The target is a DUF309 domain-containing protein from Bacillaceae.

Target sequence: MNSPNAFIKFLLEFHCTRDYFECHEILEEYWKEEPSNRRNPVWVGFIQLAVSLYHYRRKNVKGASRSLSKAKRILMEQQMQVDALGIHFNALIELISRVESRLEQGKDYESISLPLKKPLLDLCMQESKERKLTWISQSDLNNYELINRHKTRDRSDVIKERTKQLQLRHTKE

Starting binder: MFDFEDLSHDEKVREGREYLANADEASDDEFFDFKFAYFDAVVYGDEEPTEEERAVVERIWEEGRRRR

In silico complex, binder last:
Amino acid sequence: MNSPNAFIKFLLEFHCTRDYFECHEILEEYWKEEPSNRRNPVWVGFIQLAVSLYHYRRKNVKGASRSLSKAKRILMEQQMQVDALGIHFNALIELISRVESRLEQGKDYESISLPLKKPLLDLCMQESKERKLTWISQSDLNNYELINRHKTRDRSDVIKERTKQLQLRHTKE
Amino acid sequence: MFDFEDLSHDEKVREGREYLANADEASDDEFFDFKFAYFDAVVYGDEEPTEEERAVVERIWEEGRRRR
Repeated sequence: MNSPNAFIKFLLEFHCTRDYFECHEILEEYWKEEPSNRRNPVWVGFIQLAVSLYHYRRKNVKGASRSLSKAKRILMEQQMQVDALGIHFNALIELISRVESRLEQGKDYESISLPLKKPLLDLCMQESKERKLTWISQSDLNNYELINRHKTRDRSDVIKERTKQLQLRHTKE
Repeated sequence: MFDFEDLSHDEKVREGREYLANADEASDDEFFDFKFAYFDAVVYGDEEPTEEERAVVERIWEEGRRRR
């Protein structure tokens, strides 16, 4: 497993702050700065995933769908690199497909947790604690799946995310 | 609000240049909405950008760095 610092920072913003604009900025700068990074499509895949969620939360359904389709197409072709980064490939593609289905059905934005392999998850959780950030845990996602909570509507992640963002802003001031 | 996906290469260049000519008047939020839409069509699109499009992209990147 070999994840550059930029990807770790991306994962922290993605899961701790849900600031998808910042997620995009981090990887875009990393991708643009070296020719070798520009030859690696996996970064564009994750950039487009973050952009899709940025649009989705702002109710730009066309923009969200377009970016998500690009992300899925790219990432489906990059299994070895996704696995090498420490992400469960099949779970990632299934998760993206679920977001696509929700967009097609006109459902509200719902946050997601990327399916990190244990070594990467442990590193990210350690890094989040060192930076005093609150990571939205994979166990919350698993509880949704196990509970069969389904499927028509679940806004608990959105409510938790808002509460955490308010608390984090007050704490950091 | 911004959507450049269906424009020709020349139209993308013209639209980018026109926006940049007045970018000082845009809020940071509006500017980055423009950047997202432009990059989606030109940088992350299926076709390779032209040299003129790359020049516009570079100017957009520089303007964004001034705002960060």

All structures and binding effects here are computed, not measured, and may be mistaken.

## Step 1: D33E/F36Q

The D33E/F36Q substitutions reduce predicted affinity for the target. In the template, the starting binder, Asp33 on helix 2 forms a salt bridge with target Arg58, while Phe36 rests against target Phe21, His24, Val51 and Tyr54. The variant cannot be placed reliably. Polar glutamine seems a poor match for that largely hydrophobic patch, but the two changes cannot be separated.

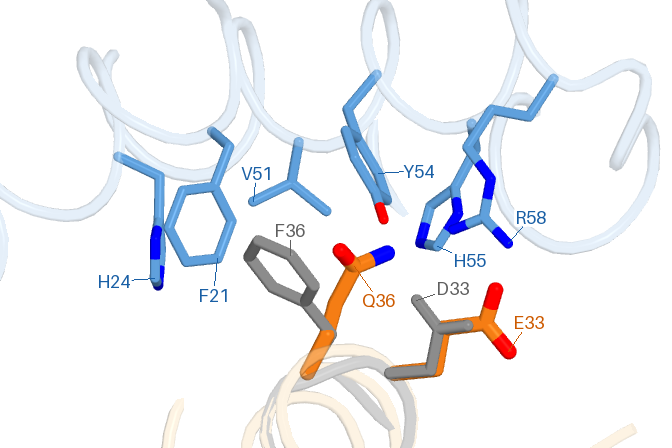
D33E/F36Q overlaid on the template's pose near target Phe21, His24, Val51, Tyr54, His55 and Arg58, with old side chains gray, new ones orange and target residues blue. Only one of the repeated predictions is pictured each time, with dashes for its possible hydrogen bonds; some don't hold up in repeat predictions, and the text doesn't count them.

## Step 2: K35N

The predicted change in binding for K35N is a large decrease. Lys35, on binder helix 2, forms salt bridges with target Glu25 and Glu28. Asparagine is shorter and uncharged, and no dependable pose emerges with it. This acidic patch probably needs a positive partner.

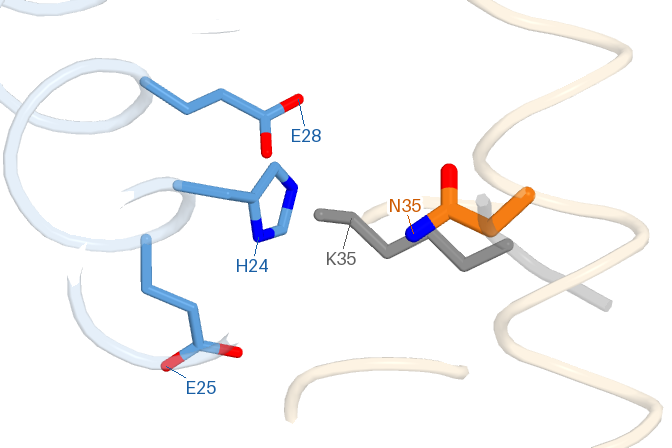
K35N beside target His24, Glu25 and Glu28.

## Step 3: K35S

K35S is expected to leave the binder holding the target less tightly. Serine also lacks the charge and reach to pair with target Glu25 and Glu28, and the binding mode is again uncertain. The penalty is smaller than with asparagine, but both results argue for keeping Lys35.

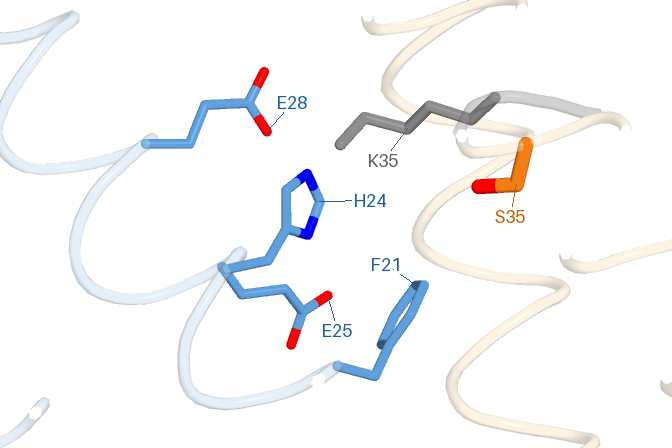
K35S near target Phe21, His24, Glu25 and Glu28.

## Step 4: V43P

Following V43P, the binder is predicted to bind more strongly. Binder position 43 lies in the loop after helix 2, and both valine and proline sit against target Trp31, so the contacts alone do not explain the gain. Proline may steady the loop while presenting its ring to the indole. V43P enters the template.

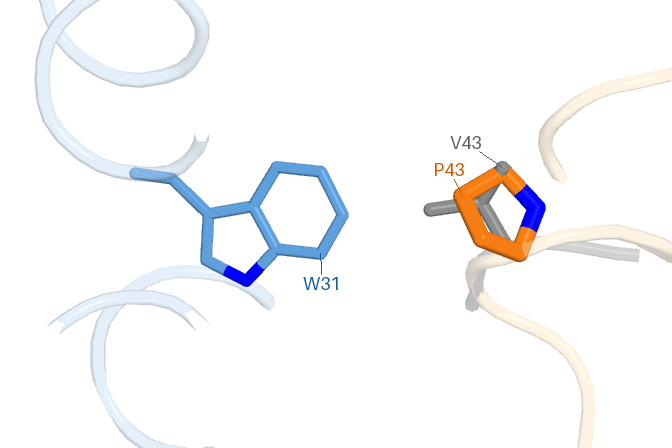
V43P at target Trp31, with the old binder overlaid on the new pose.

## Step 5: P43I

What P43I produces in the model is weaker binding. Isoleucine still lies against target Trp31, while nearby the binder's Asp40 trades its hydrogen bond to target Gln48 for a salt bridge with Lys70. Since proline outperforms both valine and isoleucine, backbone shape probably matters more here than hydrophobic bulk. Pro43 stays.

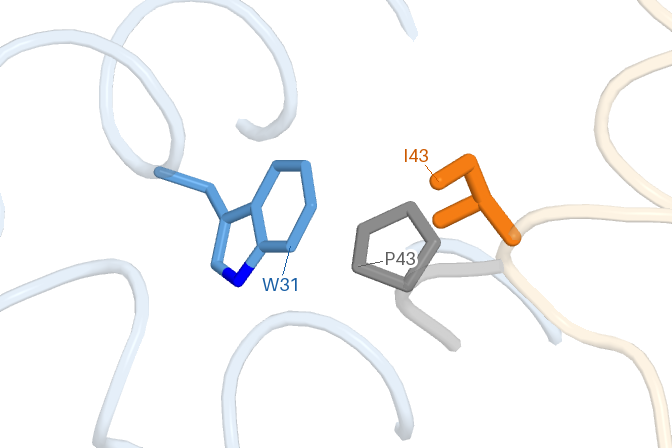
P43I against target Trp31.

## Step 6: D29E

Once D29E is made, the binder is expected to grip the target much more tightly than the template does. Asp29, on binder helix 2, has no lasting contact with the target. Glutamate lies along target Arg58 and forms a salt bridge with it, a reach that the extra methylene plausibly supplies. The gain comes despite the loss of a salt bridge between binder Glu58 and target Lys32. D29E is carried forward.

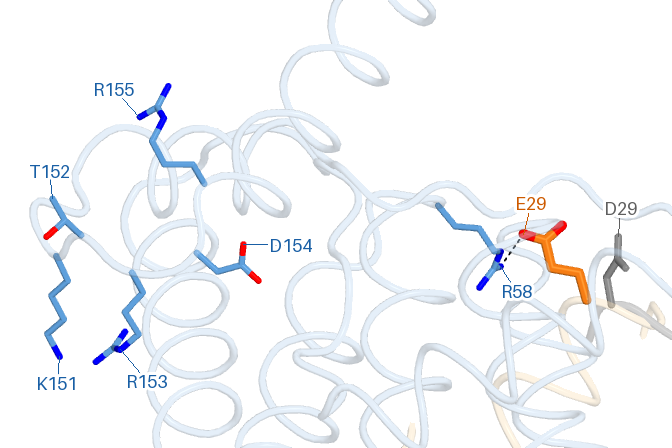
D29E with target Arg58 and the stretch from Lys151 to Arg155.

## Step 7: G64N

The G64N substitution sharply reduces predicted affinity. Gly64, on binder helix 3, makes no steady contact with the target, yet the asparagine variant has no reliable pose. Interface contacts offer no explanation, though a side chain here might disturb the binder's own packing.

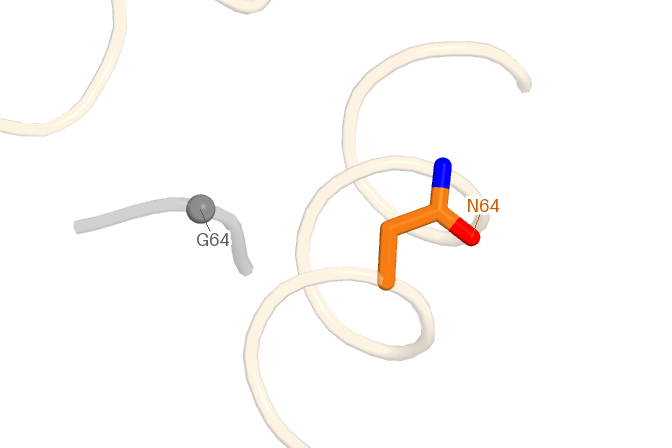
G64N overlaid on the template's pose, with no target residue near enough to draw.

## Step 8: F32A

For F32A, the computed effect on binding is a steep drop. Phe32, on binder helix 2, packs against target Phe21, which alanine hardly reaches. The binder shifts, losing the hydrogen bond from its Lys35 to target His24, along with the Phe2 backbone hydrogen bond and Asp40 salt bridge to target Arg66. A sizeable hydrophobic side chain here appears to help seat the whole binder.

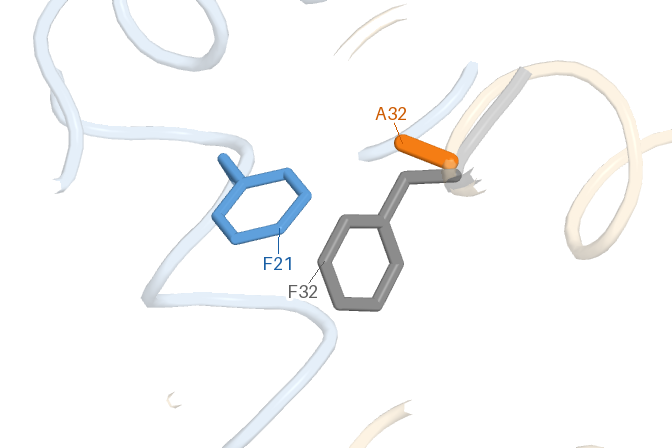
F32A beside target Phe21, with the old binder overlaid on the new pose.

## Step 9: E5D/Y44H

E5D/Y44H probably leaves the binder binding far less tightly. In the template, Glu5 in the N-terminal loop forms a salt bridge with target Lys70. Binder Tyr44, in the loop after helix 2, hydrogen-bonds to target Glu28 and nestles against target Trp31, Val44 and Ile47. The variant's placement is uncertain. Histidine offers less nonpolar surface and aspartate less reach, but this step cannot apportion the loss.

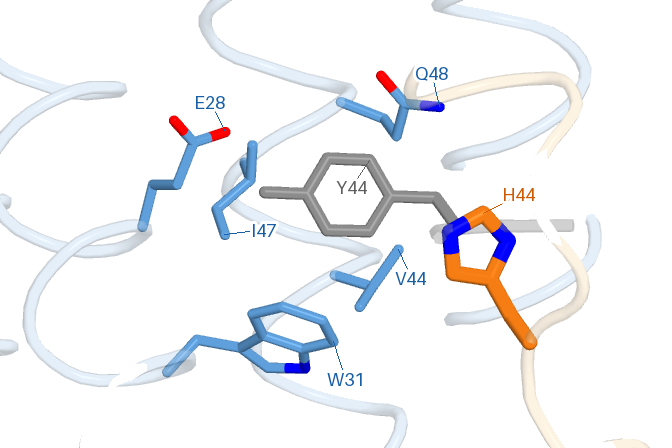
Y44H overlaid on the template's pose among target Glu28, Trp31, Val44, Ile47 and Gln48.

## Step 10: E29L

Following E29L, modelled binding is much weaker. Leucine cannot reproduce the salt bridge from binder Glu29 to target Arg58, and the model finds no convincing arrangement. Lost charge may be only part of the cause, since the original Asp29 allows a pose without that bridge. A bulky nonpolar group may itself be unwelcome beside the arginine.

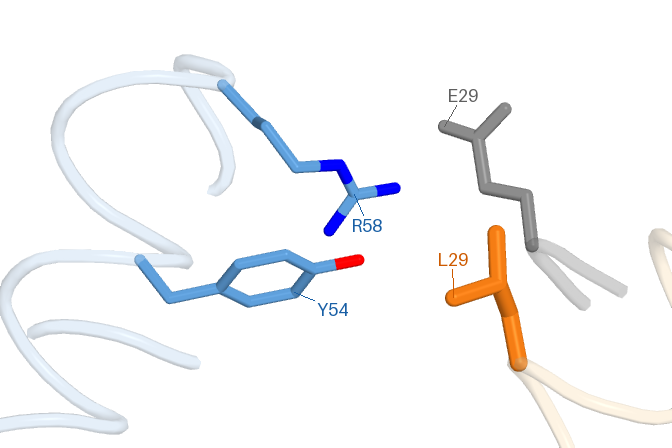
E29L overlaid on the template's pose near target Tyr54 and Arg58.

## Step 11: F36E

What F36E produces is far weaker predicted binding. In this template, binder Phe36 fits among target Phe21, His24, Val51, Tyr54 and His55. With glutamate, no trustworthy pose remains, probably because burying a charge among these rings is costly. This single change supports the suspicion from step 1 that the site wants a nonpolar residue.

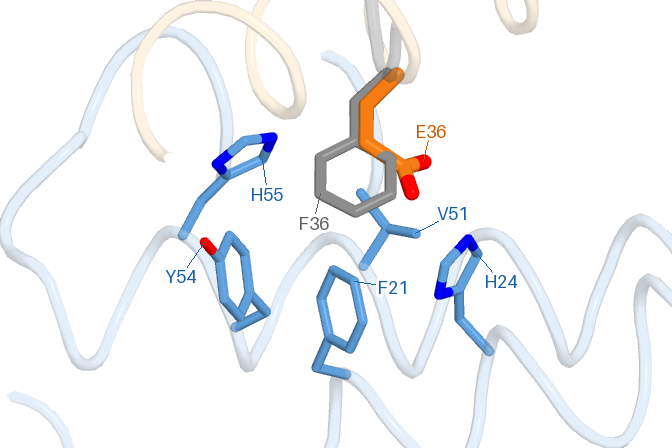
F36E overlaid on the template's pose among target Phe21, His24, Val51, Tyr54 and His55.

## Step 12: E5D/D40N

Once E5D/D40N is made, the binder is predicted to grip the target more tightly than the template does. Binder residue 5 gives up its salt bridge with target Lys70 and only grazes Arg66. On binder helix 2, Asn40 keeps the hydrogen bond that Asp40 makes to target Gln48 and still lies against Lys70, but rests on Arg66 without the former salt bridge.

Backbone hydrogen bonds now link both binder Asn40 and Tyr44 to target Lys70, and may more than repay the lost charge pairs. Neither change is tested alone, so they share the credit, and both join the template.

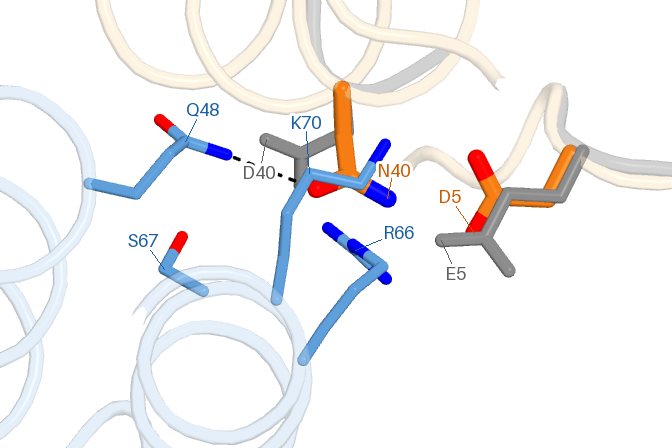
E5D/D40N near target Gln48, Arg66, Ser67 and Lys70, with the old binder overlaid on the new pose.

## Step 13: R67H

The R67H substitution greatly lowers computed affinity. Arg67, near the end of binder helix 3, has no persistent partner on the target, but with histidine the complex is no longer modelled with confidence. The contacts do not account for this. Helix stability or overall charge could be involved.

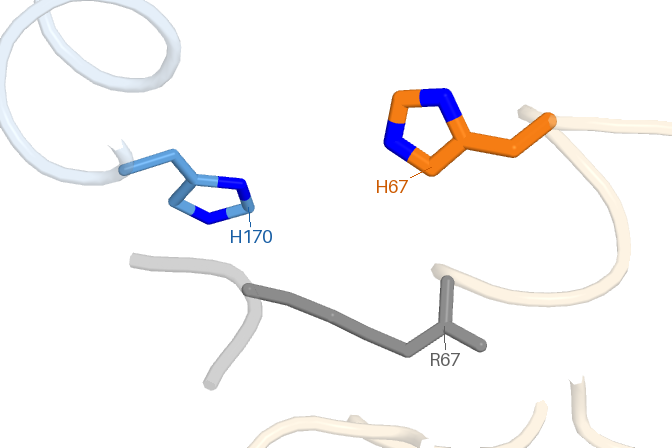
R67H overlaid on the template's pose near target His170.

## Step 14: Y44H

The predicted change for Y44H on its own is a large decrease in binding. Binder Tyr44 covers target Trp31, Val44 and Ile47 and makes a backbone hydrogen bond with Lys70. Histidine keeps only the contact with target Val44, and the binder moves. The smaller, more polar ring apparently cannot span this hydrophobic surface, which could also explain step 9.

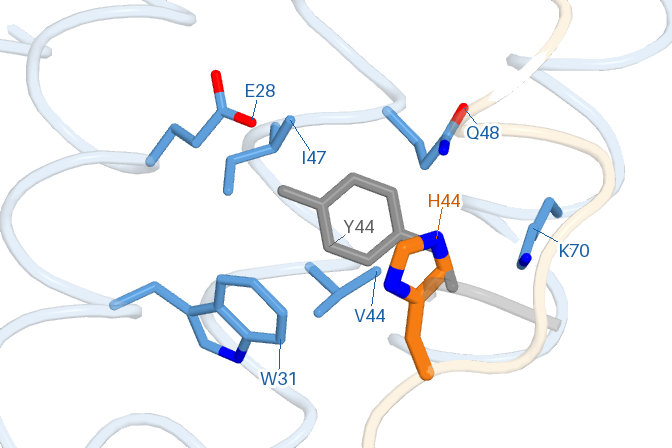
Y44H among target Glu28, Trp31, Val44, Ile47, Gln48 and Lys70.

## Step 15: E29A/F32L

E29A/F32L is expected to leave the binder binding about as tightly as before. Binder Ala29 loses the salt bridge and merely brushes target Arg58, while Leu32 keeps the contact with target Phe21 and adds Tyr54. Elsewhere, packing is lost between binder Phe36 and target Phe21, binder Asn40 and target Arg66, and binder Arg68 and target Glu25.

Leucine's wider contact may offset the missing bridge, or alanine may simply cost little. Either way, neither Glu29 nor an aromatic ring at 32 appears indispensable. The template is unchanged.

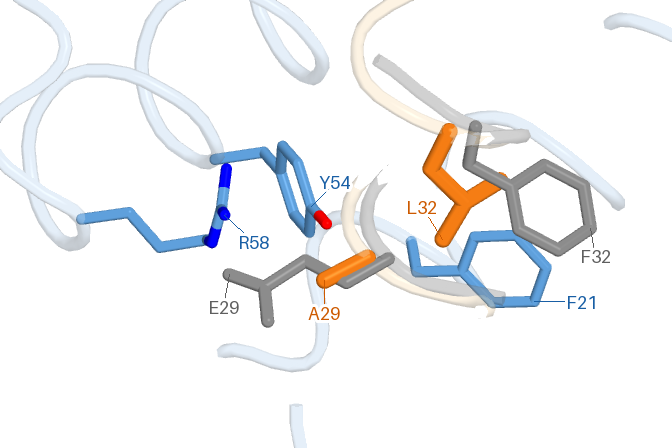
E29A/F32L beside target Phe21, Tyr54 and Arg58.

## Step 16: A37V

Following A37V, the binder is predicted to bind much more weakly. Alanine and valine at this position on binder helix 2 both make only glancing contact with target Arg66, yet the pose shifts. That contact does not explain the loss. Beta-branched valine suits helices less well and may crowd its neighbors.

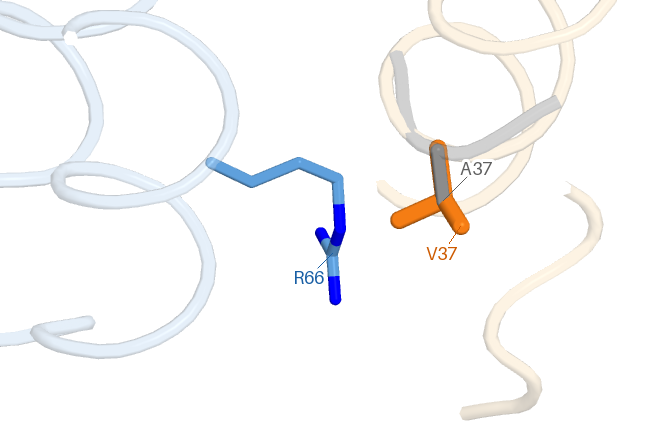
A37V near target Arg66.

## Step 17: F39L

What F39L produces in the model is much weaker binding. Phe39, on binder helix 2, lies against target Glu28, which leucine scarcely touches. The binder changes position, and its Arg68 loses a salt bridge with target Glu25. The broad, flat ring probably fills space that leucine cannot, even though its partner is a charged residue.

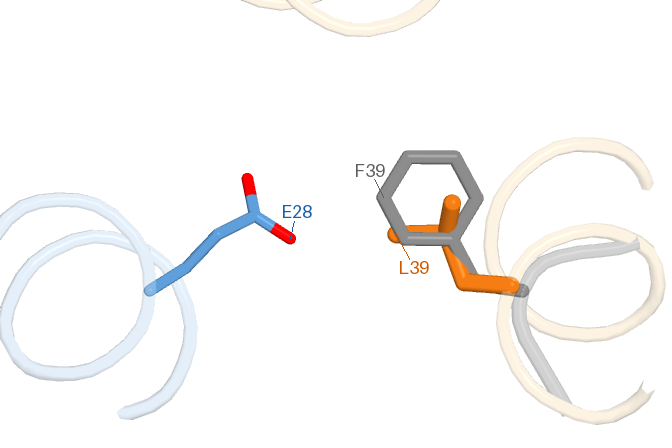
F39L beside target Glu28.

## The resulting design

The best design is the template from step 12. It carries E5D/D29E/D40N/V43P, has a confidently modelled interface and is predicted to bind far better than the starting binder.

Final binder: MFDFDDLSHDEKVREGREYLANADEASDEEFFDFKFAYFNAVPYGDEEPTEEERAVVERIWEEGRRRR

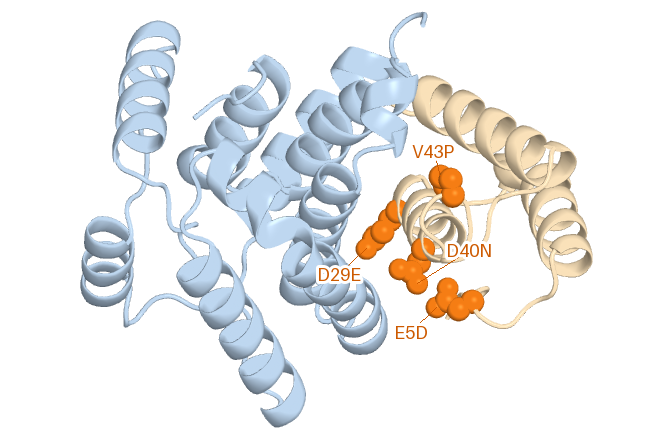
The whole final complex, with the target pale blue, the binder pale orange and the side chains that differ from the start as orange spheres.

## What this target wants

The predictions favor an interface built on binder helix 2 and the loop after it, with large nonpolar side chains at its center. Phe36 fills the site formed by target Phe21, His24, Val51, Tyr54 and His55, and Phe39 covers target Glu28. Position 32 needs enough bulk to reach target Phe21, either phenylalanine or, alongside E29A, leucine. In the loop, proline is preferred at 43 against target Trp31, and tyrosine at 44 across target Trp31, Val44 and Ile47.

Around that core, the models favor lysine at binder position 35 for target Glu25 and Glu28, and glutamate at 29 beside Asp33 for target Arg58. Near target Gln48, Arg66 and Lys70, they prefer neutral Asn40, tested only together with Asp5, so more salt bridges are not always better. Binder Asp46 with target Arg73, Trp61 with target Glu28, Trp31 and Lys32, and Arg68 with target Glu25 complete the rim, although none is varied.

The predictions disfavor polar residues at binder position 36, short neutral ones at 35, leucine at 29, and shrinking to Ala32, Leu39 or His44. They also favor leaving Ala37, Gly64 and Arg67 alone: these touch the target little or not at all, yet the change tried at each brings a large predicted loss.